Side-chain recognition between a nanobody and a KTSC domain-containing protein

A tyrosine set in a loop, just after a pair of glycines, was the most distinctive residue of the site on this KTSC domain-containing protein. It offered both an aromatic ring and accessible backbone, flanked by helical segments and strands bearing further aromatic residues.

Target sequence: MERYRNLSGDSGVEAYEIGDDFVAVRFRHGVVYWYTEASVGARHVAALKRLAQRGQGLSTYISRHADVSGGYARKDPDD

Starting nanobody (VHH) sequence: QVQLQESGGGLVQAGGSLRLSCAASERISSINAMGWYRQAPGKEREFVATIMDEYFPGYADSVKGRFTISRDNAKNTVYLQMNSLKPEDTAVYYCAAYGLEGGVVVIYWGQGTQVTVSS

Modelled complex:
Amino acid sequence: MERYRNLSGDSGVEAYEIGDDFVAVRFRHGVVYWYTEASVGARHVAALKRLAQRGQGLSTYISRHADVSGGYARKDPDD
Amino acid sequence: QVQLQESGGGLVQAGGSLRLSCAASERISSINAMGWYRQAPGKEREFVATIMDEYFPGYADSVKGRFTISRDNAKNTVYLQMNSLKPEDTAVYYCAAYGLEGGVVVIYWGQGTQVTVSS
């Protein structure tokens, strides 16, 4: 995983991984959420990729889009 | 089908506090996130807060630092602690729950609870 730069200084996001059709996001405490084109759509995945690489606005984007925060395909560790 | 029941609304003086609760009727395993929206008279419904799991909250800028969302998965309940209330916070507050059904995000809404903040 790549380190999230956290330019705002107050994000709970630690790291991310970008693939062809997904973004995985690791938060503090080690939980990883997987956002796929199948689960949230290509437009959201494209936005998540850009914000992850930018290092700012990623967690805000997830929170403000119900179809993203409700649409993660998988989390690790699973409940 | 998930049904949501809000409670805790009411009338409060500016600077005061209220705690909203929202209980889901079903097992929480199909619900990926829960949150709160509000709608003031003559305005569109706006995002207030959301939480994934019990640990990853997000807030609208207008409430950050004053409102705290929390979730008790054992009770299928989400809470909104509202401190330092302002007249601008007056609205109907709606609980929302989000999950995947058949690969599509479904949003469940509560009926709303009135919060009125007097000056």

All structures were computed, and every effect on binding was judged from a prediction model's assessment of the interface rather than measured. Numbering runs sequentially along each chain and follows no antibody scheme. Each mutant carried substitutions in the binder and was compared with the template, the best design up to that point.

1. M52L was predicted to be neutral. In CDR2, Met52 had rested against target Phe27, Ile62, Ser69 and Tyr72, whereas leucine kept only Ser69 and picked up Tyr33. The patch apparently accepted either hydrophobic shape, and the starting design remained the template.

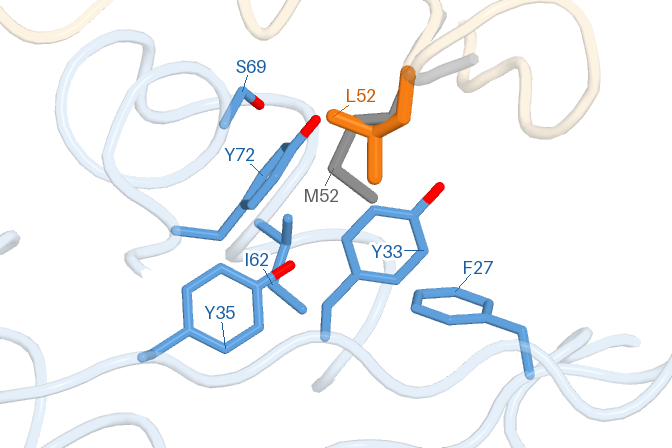
M52L is shown with the old side chain in gray, the new one in orange and target residues, including Phe27, Tyr33, Ser69 and Tyr72, in blue. Here and below, any dashes link polar atoms that lie close in one sampled model; the text goes by what most predictions agree on, which may be fewer bonds.

2. N32Y+M52S came out far behind in the prediction. Asn32 of CDR1 had lain against target Gly70 and Tyr72 and hydrogen-bonded to their backbone, while binder Met52 supplied nonpolar packing. The mutant could not be placed reliably on the target, and this pair alone did not separate the two effects.

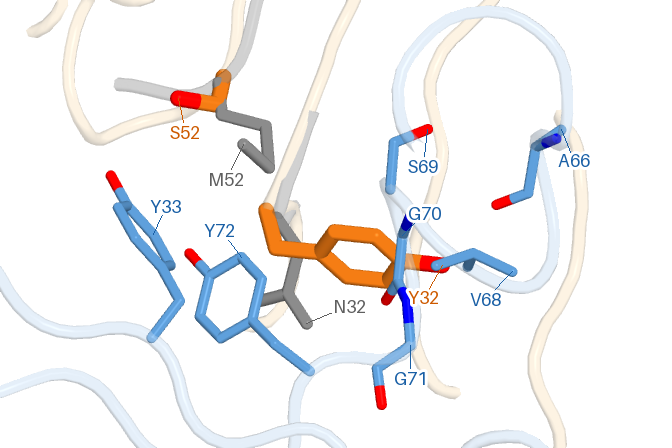
N32Y+M52S is overlaid on the template's pose, near target Tyr33, Ser69, Gly70 and Tyr72.

3. N32W+G58N gave a large predicted loss, with no dependable binding geometry. A rigid indole replaced the amide that had bonded to the target backbone, and CDR2 position 58 acquired a side chain where glycine had grazed target Ser63. Either change could have contributed.

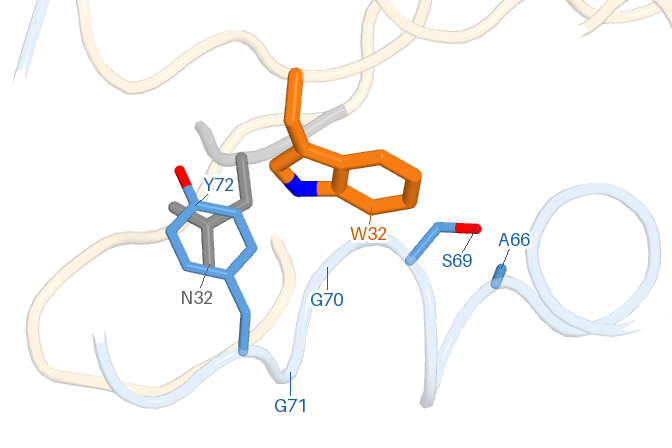
N32W is shown beside target Ser69, Gly70, Gly71 and Tyr72.

4. With N32Y alone, computed binding went down sharply. This substitution was thus enough to leave the pose uncertain even with binder Met52 intact. Tyrosine can donate a hydrogen bond, but its ring probably could not position the hydroxyl where the asparagine amide had met target Gly70 and Tyr72.

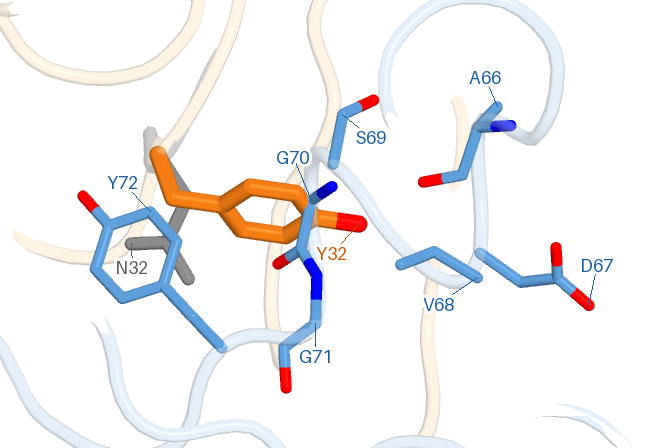
N32Y is superimposed on the template's pose, alongside target residues Ala66 through Tyr72.

5. F56N left predicted affinity about the same and was not kept. Phe56 of CDR2 had packed against target Phe27, Val31 and Tyr33; asparagine still met Phe27 and hydrogen-bonded to Tyr33. Binder Tyr55 also reached target His29, while binder Asp53 lost both a salt bridge to target Lys75 and an unfavorable approach to Asp79. These exchanges may have roughly cancelled.

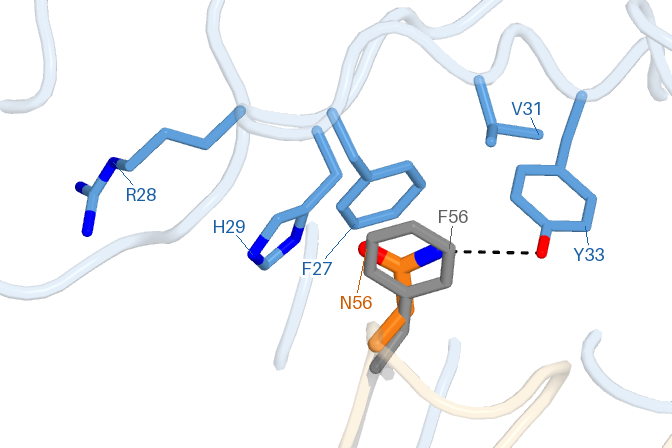
F56N is shown with target Phe27, His29, Val31 and Tyr33.

6. N32M was predicted to be strongly deleterious, and no trustworthy pose emerged. Methionine is flexible but cannot donate the side-chain hydrogen bonds that Asn32 had made to the backbone of target Gly70 and Tyr72. Flexibility without polarity seemed insufficient.

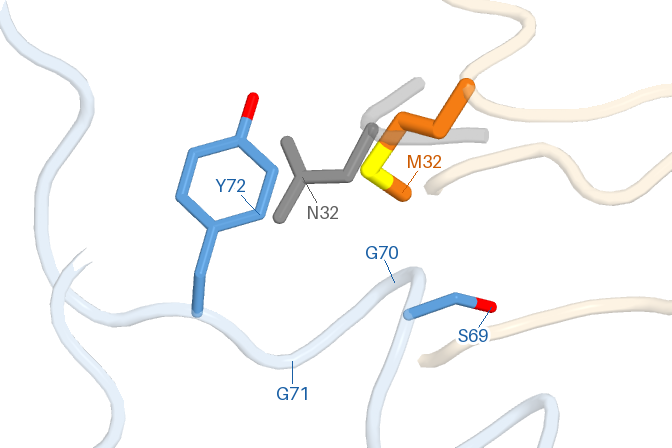
N32M is shown next to target residues Ser69 through Tyr72.

7. N32M+L100P also fell far behind in the prediction, with its placement unresolved. Leu100 of CDR3 had leaned on target Gly71, and proline would restrict the binder's loop. Because N32M alone had already caused a large loss, the effect of the proline could not be read.

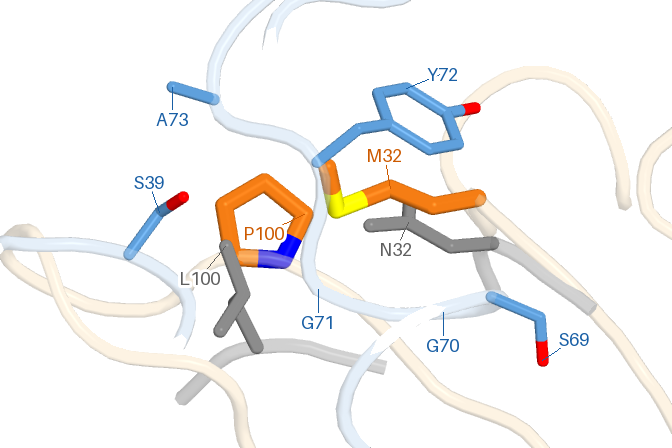
N32M+L100P is shown with target Ser39, Gly70, Gly71 and Tyr72.

8. Predicted affinity decreased steeply with N32L, and the complex again lacked a reliable arrangement. Leucine resembles asparagine in size and branching but has no amide. This was the clearest suggestion that target Gly70 and Tyr72 called for a hydrogen-bonding partner as well as a matching shape.

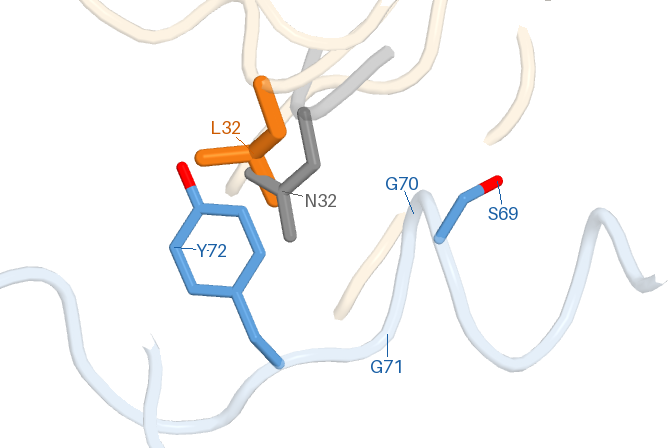
N32L is shown against target Ser69, Gly70, Gly71 and Tyr72.

9. Y98L+L100D produced a predicted loss. In CDR3, Tyr98 had covered target Ala66 and Gly70, and Leu100 had covered Gly71. Shortening the first or charging the second might have disturbed this packing, but the pose was uncertain and neither substitution was tested alone.

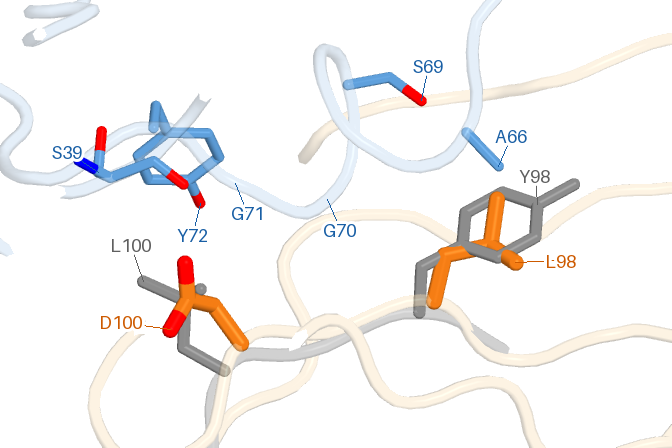
Y98L+L100D is laid onto the template's pose, near target Ser39, Ala66, Gly70 and Gly71.

10. A33H was predicted to be deleterious. Ala33 of CDR1 had set its methyl group against target Ser69, where an imidazole ring may have lacked room. No convincing pose was available to confirm this.

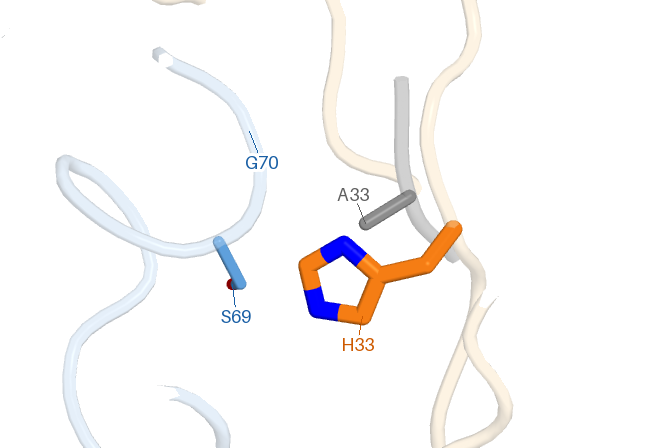
A33H is shown with target Ser69 and Gly70.

11. Computed binding went down with G58L. Binder Gly58 had only brushed target Ser63, so leucine may have crowded that helix or restricted the CDR2 backbone. The mutant's position was too uncertain to distinguish these possibilities.

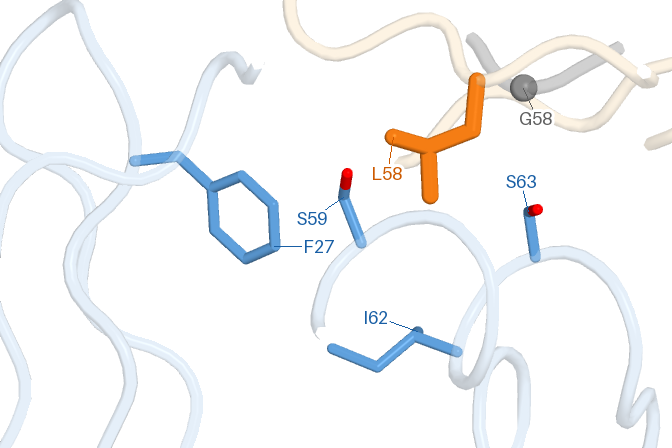
G58L is shown near target Phe27, Ser59, Ile62 and Ser63.

12. Y98M brought a large predicted gain and became the template. Methionine touched target Ala66 and Gly70 as tyrosine had, so the visible differences lay elsewhere. Binder Tyr37 and Thr50 gained hydrogen bonds to the backbone of target Ala66 and Ser63, respectively, and binder Val105 reached target Gly70. Thr50 gave up its packing on Ser63, and binder Asp61 its salt bridge to target Arg64. The more pliable side chain may have let the surfaces settle differently in this particular background.

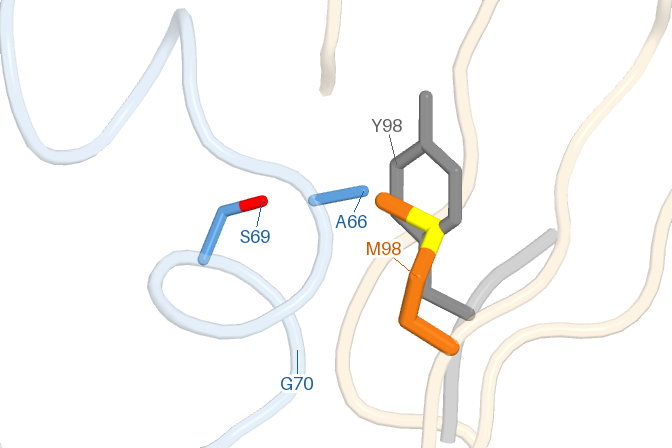
Y98M is shown with target Ala66, Ser69 and Gly70.

13. P57T+I107T came out ahead in the prediction, and both substitutions were carried forward. Thr57 in CDR2 lightly met target Ser63, where proline had made no lasting contact. In CDR3, Ile107 had packed against target Ala66 and Asp67, whereas threonine only skimmed Ala66. Binder Asp53 gained packing and a hydrogen bond with target His29, and binder Thr50 again rested on Ser63, although binder Tyr37 left Ala66 and Met52 left target Phe27. The benefit may have been indirect and could not be assigned to either threonine.

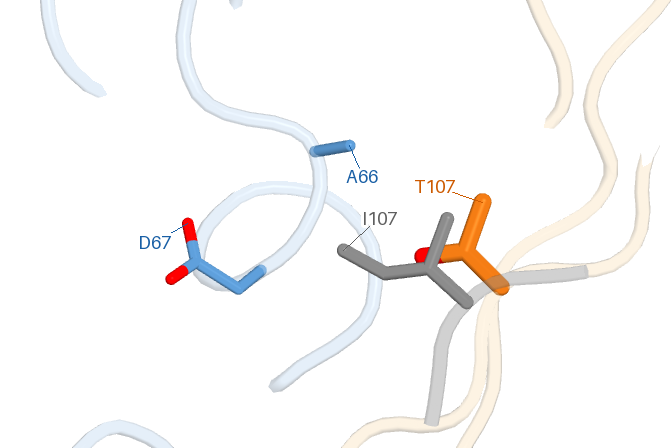
I107T is shown beside target Ala66 and Asp67.

14. Predicted affinity increased with G99K, which joined the template. Like the glycine before it, this CDR3 lysine made only glancing contact with target Gly70. A hydrogen bond appeared between the backbone of binder Tyr59 and target Arg64, but the lysine's own contacts did not explain the gain.

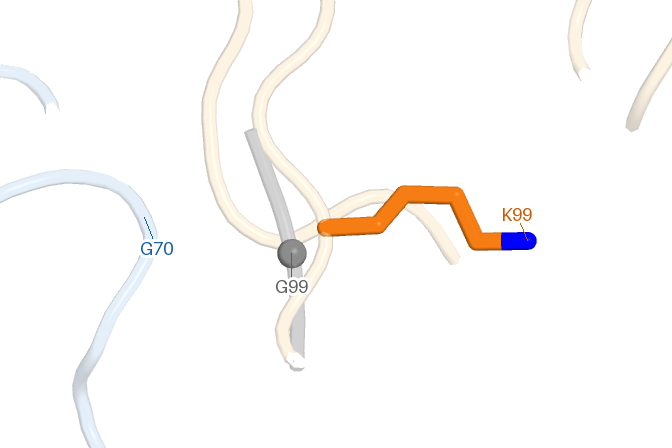
G99K is shown with target Gly70.

15. Y59Q made no appreciable difference to computed binding and was not retained. The backbone hydrogen bond from this CDR2 position to target Arg64 disappeared, and glutamine found no persistent partner. That bond therefore probably contributed little.

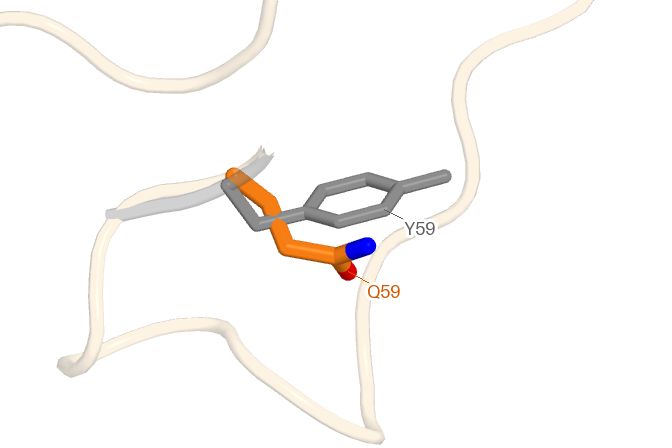
Y59Q is shown with no target residue near enough to be drawn.

16. N32R+M52L came out level in the prediction, leaving the template unchanged. Binder Arg32 preserved the packing and hydrogen bonds to the backbone of target Gly70 and Tyr72, although the bond from its own backbone was lost. Binder Leu52 kept methionine's contacts with target Tyr33 and Ser69 and added Tyr72. Arginine carries donors on a flexible chain, which plausibly let it stand in for asparagine despite its size. It was, however, tested only with M52L and in this later template.

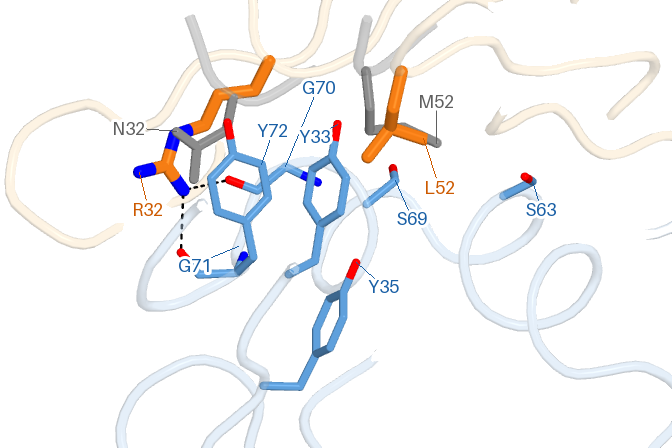
N32R+M52L is shown with target Tyr33, Ser69, Gly70 and Tyr72.

17. M98Y, a reversion, was predicted to be neutral, and methionine stayed. Both side chains lay against target Ala66. Among the shifts elsewhere, binder Arg71 gained a salt bridge to target Asp79, and binder Phe47 lost contact with target Ser63. The earlier advantage of methionine thus appeared to depend on the surrounding sequence.

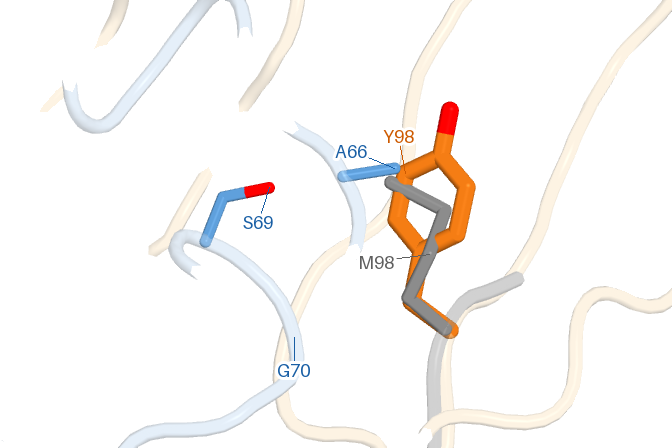
M98Y is shown near target Ala66, Ser69 and Gly70.

The best design overall was mutant 14, which differed from the start by P57T+Y98M+G99K+I107T. It came out far ahead of the starting nanobody in the prediction, with a confidently modelled interface.

Final sequence: QVQLQESGGGLVQAGGSLRLSCAASERISSINAMGWYRQAPGKEREFVATIMDEYFTGYADSVKGRFTISRDNAKNTVYLQMNSLKPEDTAVYYCAAMKLEGGVVVTYWGQGTQVTVSS

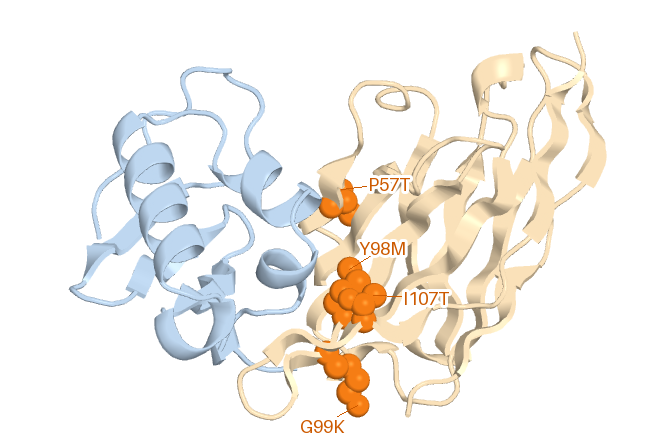
The final complex is shown with the target in pale blue, the binder in pale orange and the side chains that differ from the start as orange spheres.

The predictions favored, above all, a side chain at binder position 32 able to hydrogen-bond to the backbone of target Gly70 and Tyr72. Asparagine served, as did arginine in the one setting tried. They also favored small residues at binder positions 33 and 58, facing target Ser69 and Ser63. The target's aromatic patch around Phe27 and Tyr33 was more permissive, accepting methionine or leucine at binder position 52 and phenylalanine or asparagine at 56, while binder Asp53 bonded to target His29 and Tyr33 in the final model.

In CDR3, the preferred design set Met98, Leu100 and Val105 against the target stretch from Ala66 to Gly71. It included Lys99 and the Thr57 and Thr107 pair, with which tyrosine did about as well at position 98. The predictions disfavored aromatic or purely nonpolar side chains at binder position 32 most strongly, followed by histidine at 33, leucine at 58 and the combination Y98L+L100D.